Tuning an antibody Fv against a VOC family protein

The binder covers a patch made of exposed strands, an acidic turn between them and a short helical stretch near the C terminus. The target is a VOC family protein from the Terrabacteria group, possibly just one domain of it.

Target sequence: MTIVHGVVFDCADAAALAAFWKDALGWEYRTRRPEEGWVSLQPPGGPAAGFISFGAVPEGKVVKNRVHLDIRPSEGVAWEEERARLEALGATTLQHFEDAHDIMADPEGNEFCLLNPRWY

Starting Fv: VH: QVQLQQSGAEVKKPGESLKISCKGSGYSFTDNAIGWVRQMPGKGLEWMGIIYPDNSDTRYSPSFQGQVTISADKSISTAYMQWSSLKASDTAMYYCARKERLFWPPFDLNPNIAYDIWGQGTMVTVSS VL: DIQMTQSPSTLSASVGDRVTITCRASQSILKNLAWYQQKPGKAPKLLIYQASNLQSGVPSRFSGSESGTEFTLTISSLQPDDFATYYCQQLYRGPYTFGQGTKLEIK

Structure prediction before any mutation:
């Protein structure tokens, strides 16, 4: 049996992209080695499982990603409020589907969904 | 053979109550939404409100909030619009229309989320 | 609430003409706009969804485009069947408002 240790984003700037996701998720740094092009995040309260890490690579993004995160607002946070907060952190809204989710992109263009809490 | 079948035309007097229906067939009624649209004689389309039959979540245009009640009975795939006391200004054609919901993965970039199927309309005439 | 301003209110044209109908949203709605055709005594018919996508069964002479908050329906070569009233509708956020309509008449 295998265990999911985490997800790695290949990216251009590991420090900058990790900072976006750290503030978006309210997570904390696990490992910071920006000079080696590596930053890792963990959930608050320590490493239960499911790290998100960022590794610098020379390749750029060419096409839509085939894997993405689904995230949702914290309890009591309005969908429009959370969208605005993520945009202020550097995200871009690509599509808006009121009956489902926003399709958004992080500062490096990685697509993710901000789920409408009305349905989740 | 997806269709919405609306109840027949109504002739009413001011102060009377009315409940009109919109029955969906040929698709999953609870996986989609039903919107209601008013068209007064010789006028344009006005969005009145929407219901999501699965959980009965209902939203109204501010212009119609408190003026009508939208409801659904998912066991018979039917949505309703109801007035407790009709006015002459309620004389209009009333359409129901299906709004598709997104059930595919988030990155189907061409989802059809418009009102794709319309009922034939229910003419409501309110006069003394 | 999001208001949709549609222009012109009435348009006279001949068979074979190229026509454009415009809708302007009072705020950004991204691509969340639909176009409908309505003939007298009939329910509206969906033509275009998500600003530019042609509904199945709609002739390819119909097209939609957007620039910022301005949306355009184009009919490249009018046919007799195209004389009708056209409506835009925003689907970004409830209430899902319509434009006031454009009546396309034979010249």
């Amino acid at each position: 049996m295998t265990i999911v240790h985490g997800v790695v984003f290949d990216c251009a700037d590991a420090a900058a992209l990790a900072a976006f996701w750290k503030d978006a998720l309210g997570w904390e740094y696990r490992t910071r080695r920006p000079e080696e092009g590596w930053v890792s995040l963990q959930p608050p309260g320590g490493p239960a499982a499911g790290f998100i890490s960022f590794g610098a690579v020379p390749e750029g993004k060419v096409v839509k990603n085939r894997v993405h995160l689904d995230i949702r607002p914290s309890e009591g946070v309005a969908w429009e409020e959370e969208r605005a907060r993520l945009e202020a952190l550097g995200a871009t809204t690509l599509q808006h589907f009121e009956d489902a989710h926003d399709i958004m992109a992080d500062p490096e263009g990685n697509e993710f969904c901000l789920l409408n809490p009305r349905w989740y | 053979q997806v269709q919405l079948q609306q109840s027949g035309a109504e002739v009413k007097k001011p102060g009377e109550s009315l409940k009109i229906s919109c029955k969906g067939s040929g698709y999953s009624f609870t996986d989609n939404a039903i919107g209601w649209v008013r068209q007064m004689p010789g006028k344009g389309l006005e969005w009145m409100g929407i219901i999501y039959p699965d959980n009965s979540d209902t939203r109204y245009s501010p212009s119609f909030q408190g003026q009508v009640t939208i409801s659904a009975d998912k066991s018979i795939s039917t949505a309703y619009m109801q007035w407790s006391s009709l006015k002459a200004s309620d004389t209009a054609m009333y359409y129901c229309a299906r709004k598709e919901r997104l059930f595919w993965p988030p990155f189907d970039l061409n989802p059809n989320i418009a009102y794709d199927i319309w009922g034939q309309g229910t003419m409501v005439t309110v006069s003394s | 609430d999001i208001q949709m301003t549609q222009s012109p209110s009435t348009l006279s044209a001949s068979v074979g003409d190229r026509v454009t109908i415009t809708c302007r949203a009072s705020q950004s709605i991204l691509k969340n706009l639909a176009w409908y055709q309505q003939k007298p005594g009939k329910a509206p018919k969906l033509l275009i969804y998500q600003a530019s996508n042609l509904q199945s069964g709609v002739p390819s002479r119909f097209s939609g485009s957007e620039s910022g908050t301005e949306f355009t329906l184009t009919i490249s070569s009018l046919q007799p069947d195209d004389f009708a009233t056209y409506y835009c509708q925003q689907l970004y956020r409830g209430p899902y408002t319509f434009g006031q309509g454009t009546k396309l008449e034979i010249k």

All structures and effects here come from computation, and none from experiment. Numbering runs sequentially along each chain, without an antibody numbering scheme. Binder residues are labelled heavy-chain or light-chain, and the other residues are the target's. Each mutant is built on and compared with the reference, meaning the best design so far.

Mutant 1. Heavy-chain Y52N/K99Y/P111W changes a tyrosine that hydrogen-bonds to D99 and rests against D99 and W119, a lysine salt-bridged to D99, and a proline lying on F97. This is a large predicted loss for binding. No reliable complex emerges, so there are no new contacts to inspect. Removing polar partners of D99 is a plausible cause, though the bulky tryptophan could also contribute.

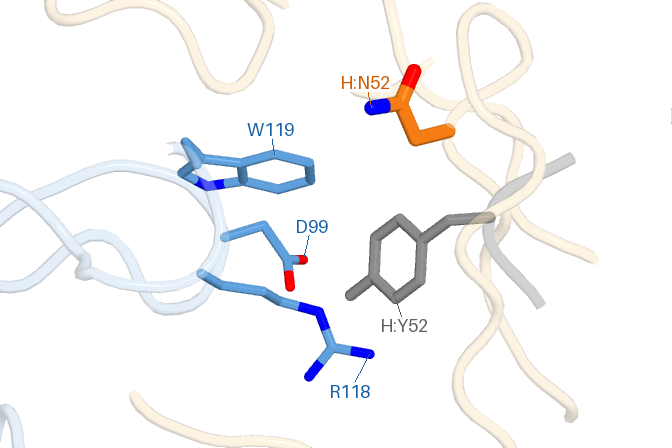
Heavy-chain Y52N with target D99, R118 and W119; in close-ups the old side chain is gray, the new one orange and the target blue. Each close-up shows one of several predicted models, with close polar atoms joined by dashes; some don't hold up in repeat predictions, and the text doesn't count them.

Mutant 2. Light-chain R93K replaces an arginine that leans on E98. With this mutation, the complex is expected to form about as readily. The lysine only grazes E80 and E98, suggesting that the arginine's packing adds little. The reference stays.

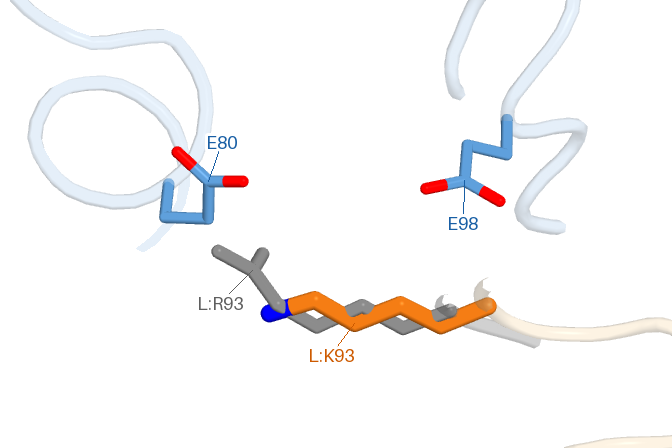
Light-chain R93K with target E80 and E98.

Mutant 3. Heavy-chain Y52Q/R59H/R101K alters the same tyrosine, an arginine lying against the like-charged R118, and an arginine that contacts D99 and W119. Of the two designs, the reference is predicted to bind far better. The mutant cannot be placed with confidence. Any relief of repulsion at R118 may be outweighed by poorer coverage of D99 and W119.

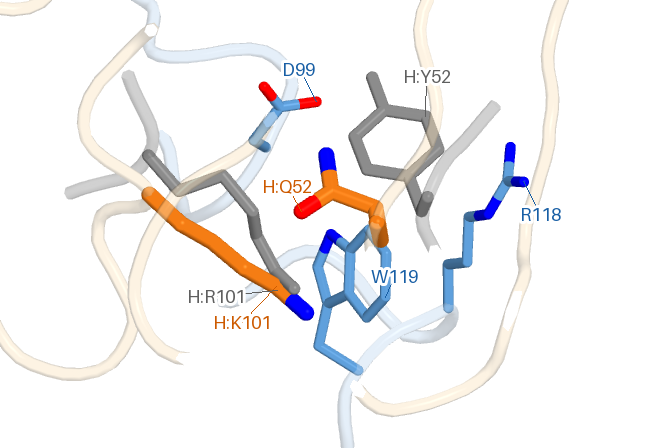
Heavy-chain Y52Q/R101K with target D99, R118 and W119.

Mutant 4. Light-chain Y96R replaces a tyrosine that packs against E98 and hydrogen-bonds to it. This mutation strongly disfavors predicted binding, and the model finds no convincing arrangement. Arginine looks like a natural partner for an acidic turn, but a flexible, charged side chain may be a poor substitute for a rigid ring that holds its hydroxyl in place.

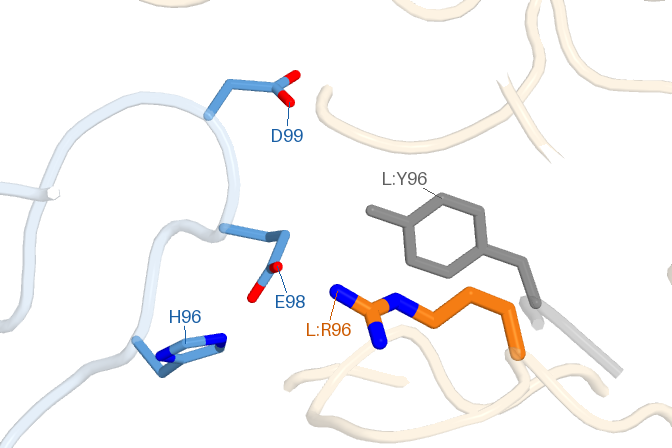
Light-chain Y96R with target H96, E98 and D99.

Mutant 5. Heavy-chain Y52L/P111F plus light-chain L30K changes the tyrosine at D99 and W119, the proline on F97 and a leucine against Q95. The set is a large loss for computed binding, again without a trustworthy complex. Every mutant so far that replaces heavy-chain Y52 fares badly, which hints that its ring matters, but each carries other mutations too.

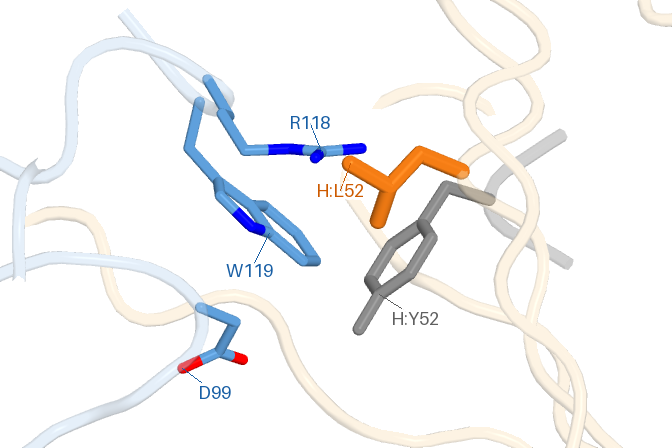
Heavy-chain Y52L with target D99, R118 and W119.

Mutant 6. Heavy-chain A33F/I113N plus light-chain G94R replaces an alanine with no persistent contact, an isoleucine on F97 and a glycine whose backbone hydrogen-bonds to E98. With these mutations, the complex is predicted to form more readily, and this becomes the reference. Heavy-chain F33 settles against D99 and W119, while heavy-chain N113 still touches F97. Light-chain R94 keeps the backbone bond, lies along E98 and salt-bridges to D99, although it also approaches R118. Heavy-chain Y52 and R101 stop packing on D99, and light-chain Y96 moves its hydrogen bond from E98 to D99. Filling unused space and pairing charges probably help, but the credit cannot be divided.

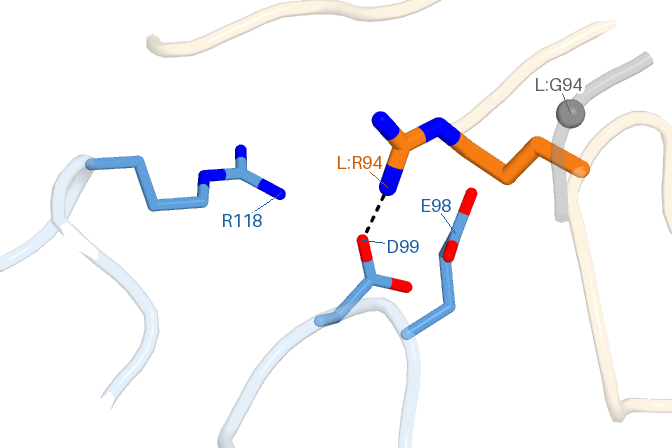
Light-chain G94R with target E98, D99 and R118.

Mutant 7. Heavy-chain P106T/F107S changes a CDR-H3 proline that just brushes H68 and a phenylalanine lying against K64, I103 and E111. The mutant is predicted to be the better binder of the two, and both mutations carry forward. Heavy-chain T106 makes a backbone hydrogen bond to H101, and heavy-chain S107 touches H68 and bonds to K64 through side chain and backbone. Heavy-chain P105 now engages H68 and D70, and heavy-chain L102 reaches A100. Small polar residues seem to let the loop seat better on this polar patch.

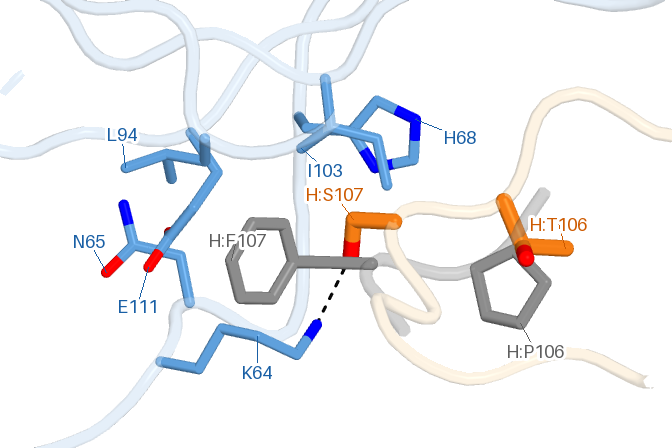
Heavy-chain P106T/F107S with target K64, H68, I103 and E111 among the residues drawn.

Mutant 8. Light-chain Y96R now goes into the updated reference, where the tyrosine rests on E98 and hydrogen-bonds to D99. The mutation disfavors binding in the model, and the reference stays. The arginine forms salt bridges with E98 and D99, but heavy-chain K99 loses its own bridge to D99, and heavy-chain S107 loses its backbone bond to K64. The new charge may simply compete with an existing partner. Loss of the ring is an explanation that fits both backgrounds.

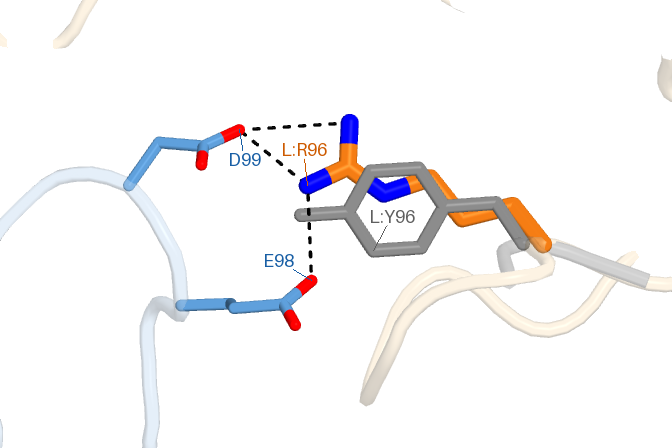
Light-chain Y96R with target E98 and D99.

Mutant 9. Heavy-chain D108E/L109W changes an aspartate at the fringe of F97 and I103, and a leucine that sits on L94 and I103 with a backbone bond to Q95. The pair is a large predicted loss for binding. Heavy-chain E108 makes only marginal contact with I103. Heavy-chain W109 keeps the backbone bond but loses the hydrophobic packing, and light-chain L30 and N32 lose their hydrogen bonds to Q95. Tryptophan is probably too large for this spot, though it is not tested alone.

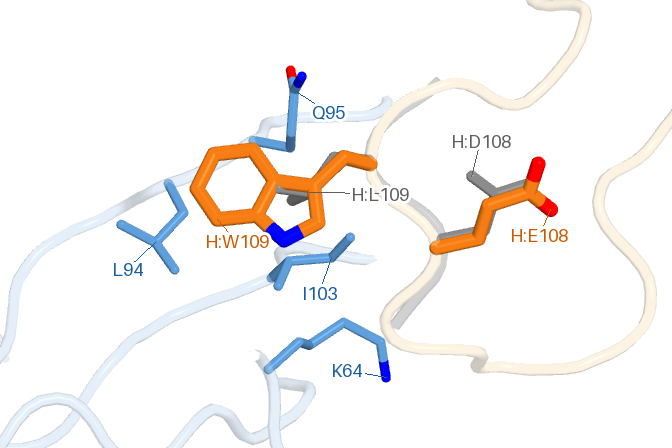
Heavy-chain D108E/L109W with target K64, L94, Q95 and I103.

Mutant 10. Heavy-chain D57E plus light-chain N32W changes an aspartate salt-bridged to R118 and an asparagine that hydrogen-bonds to Q95 and the H96 backbone. With these mutations, the complex is expected to form far less readily, and its geometry is unresolved. Glutamate preserves the charge, so the likelier problem is a large ring replacing a compact amide against the strand.

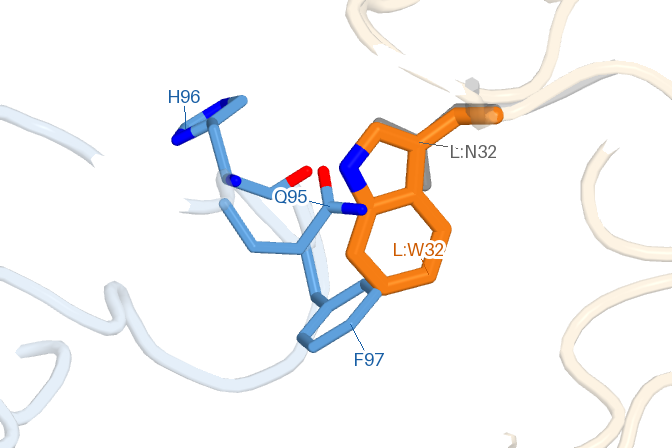
Light-chain N32W, superimposed on the reference pose, with target Q95, H96 and F97.

Mutant 11. Heavy-chain P111A replaces the proline on F97. Of the two designs, the mutant is the better predicted binder and becomes the reference. The alanine still touches F97, heavy-chain N113 regains contact with that ring, and light-chain Q50 gains a hydrogen bond to Q95. Backbone bonds from heavy-chain S107 to K64 and from light-chain L30 to Q95 drop out. A smaller, less constrained residue may let the loop settle around F97, which would also fit the poor showing of the mutants with tryptophan or phenylalanine here.

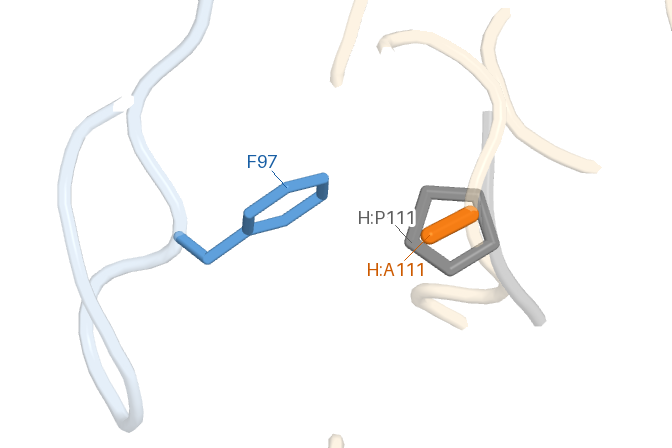
Heavy-chain P111A with target F97.

Mutant 12. Heavy-chain I50L/S107E plus light-chain R94I changes an isoleucine that skims D99, the serine at K64 and H68, and the arginine now bridging to E98 and D99. This combination strongly disfavors modelled binding. Heavy-chain L50 makes no lasting contact. Heavy-chain E107 gains a salt bridge to K64 and hydrogen bonds to H68 and the F112 backbone, but sits against the like-charged E111. Light-chain I94 retains only packing on E98. Lost charge pairing at the turn and repulsion at E111 could each outweigh the new bonds.

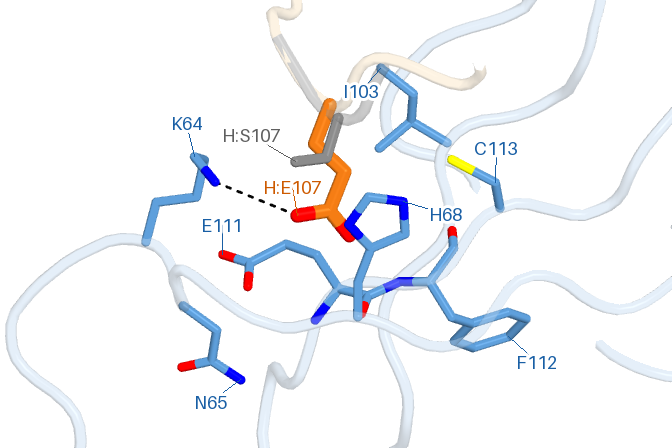
Heavy-chain S107E with target K64, H68, E111 and F112 among the residues drawn.

Mutant 13. Heavy-chain W104F replaces a tryptophan that hardly reaches H101. The mutation is predicted to be binding-neutral and is not kept. Phenylalanine is just as peripheral, so ring size seems unimportant here. Light-chain R94 loses its backbone bond to E98 at no evident cost.

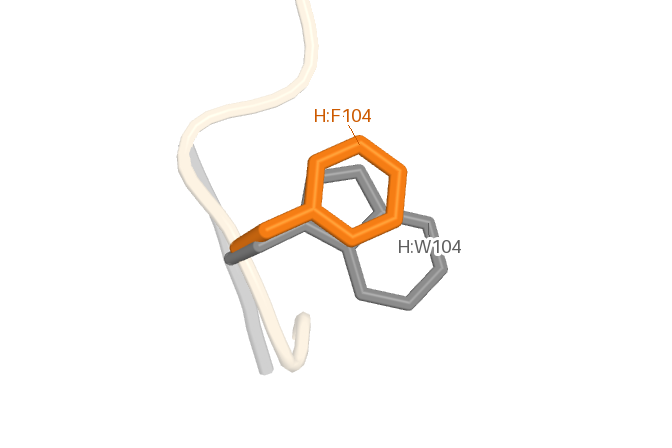
Heavy-chain W104F, with no target residue near enough to draw.

Mutant 14. Heavy-chain N55D/W104F plus light-chain R93K changes an asparagine without a stable contact, the peripheral tryptophan, and an arginine that lies on E98 near the like-charged R83. The complex is expected to form about as readily, so the reference stands. Heavy-chain D55 adds a salt bridge to R118, while the other new residues only brush H101 and E98. Since heavy-chain D57 already pairs with R118 in the reference, another acid may add little.

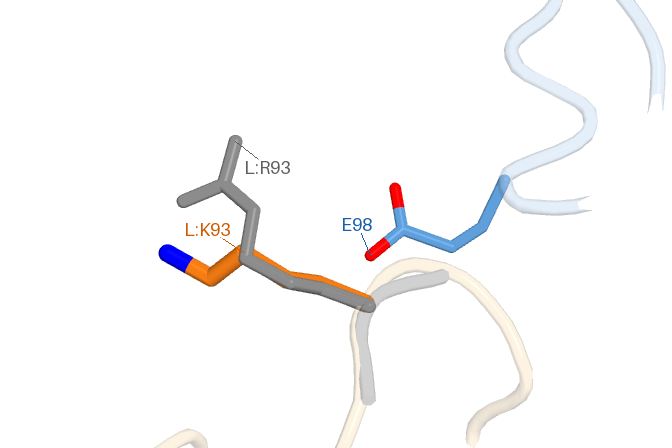
Light-chain R93K with target E98.

Mutant 15. Heavy-chain W104F/A114S plus light-chain R93K combines the same tryptophan and arginine replacements with a mutation at an alanine that has no regular target contact. Neither this mutant nor the reference is predicted to bind clearly better. Heavy-chain S114 stays out of contact, heavy-chain F104 skims H101 and Y120, and light-chain K93 grazes E98. Contacts around W119 shuffle, but these conservative mutations appear too peripheral to matter.

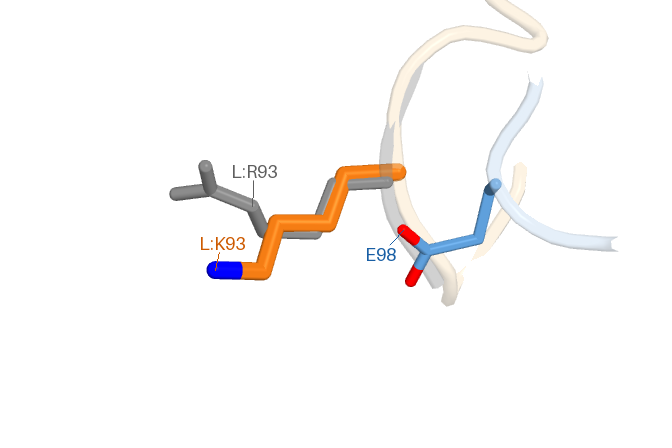
Light-chain R93K beside target E98.

The best design overall is mutant 11, which carries heavy-chain A33F/P106T/F107S/P111A/I113N and light-chain G94R. It is predicted to bind far better than the starting Fv, with a confidently modelled interface.

Final Fv: VH: QVQLQQSGAEVKKPGESLKISCKGSGYSFTDNFIGWVRQMPGKGLEWMGIIYPDNSDTRYSPSFQGQVTISADKSISTAYMQWSSLKASDTAMYYCARKERLFWPTSDLNANNAYDIWGQGTMVTVSS VL: DIQMTQSPSTLSASVGDRVTITCRASQSILKNLAWYQQKPGKAPKLLIYQASNLQSGVPSRFSGSESGTEFTLTISSLQPDDFATYYCQQLYRRPYTFGQGTKLEIK

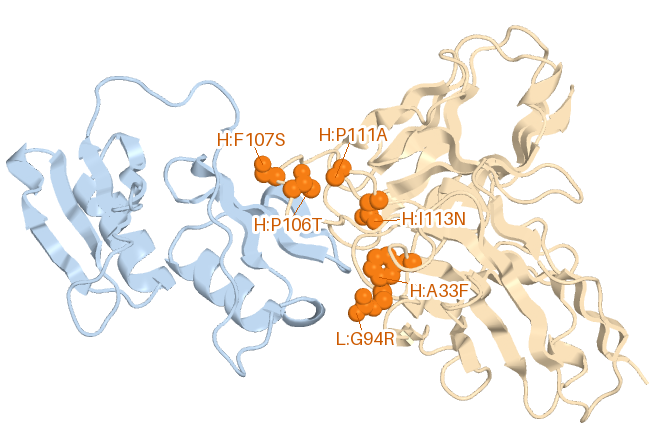
The final complex, with the target pale blue, the binder pale orange and side chains that differ from the start as orange spheres.

So what does this target want? At E98 and D99, the predictions favor the positive charges of heavy-chain K99 and light-chain R94, together with the ring and hydroxyl of light-chain Y96. The preferred design covers W119 with aromatic heavy-chain F33 and Y52 and the long side chain of heavy-chain R101, and pairs R118 with acidic heavy-chain D57. Along Q95 and H96, it offers hydrogen bonds from the amides of light-chain N32 and Q50 and the backbone of light-chain Y92.

In CDR-H3, the predictions favor small polar residues at heavy-chain 106 and 107 for H101, K64 and H68, leucine at heavy-chain 109 for L94 and I103, and alanine at heavy-chain 111 against F97. Heavy-chain 104 and light-chain 93 tolerate conservative swaps.

The clearest thing to avoid is arginine at light-chain 96. Combined mutants also argue, less directly, against replacing heavy-chain Y52, putting large rings at heavy-chain 109 or 111 or light-chain 32, and placing an acid beside E111. An extra salt bridge does not by itself guarantee better predicted binding.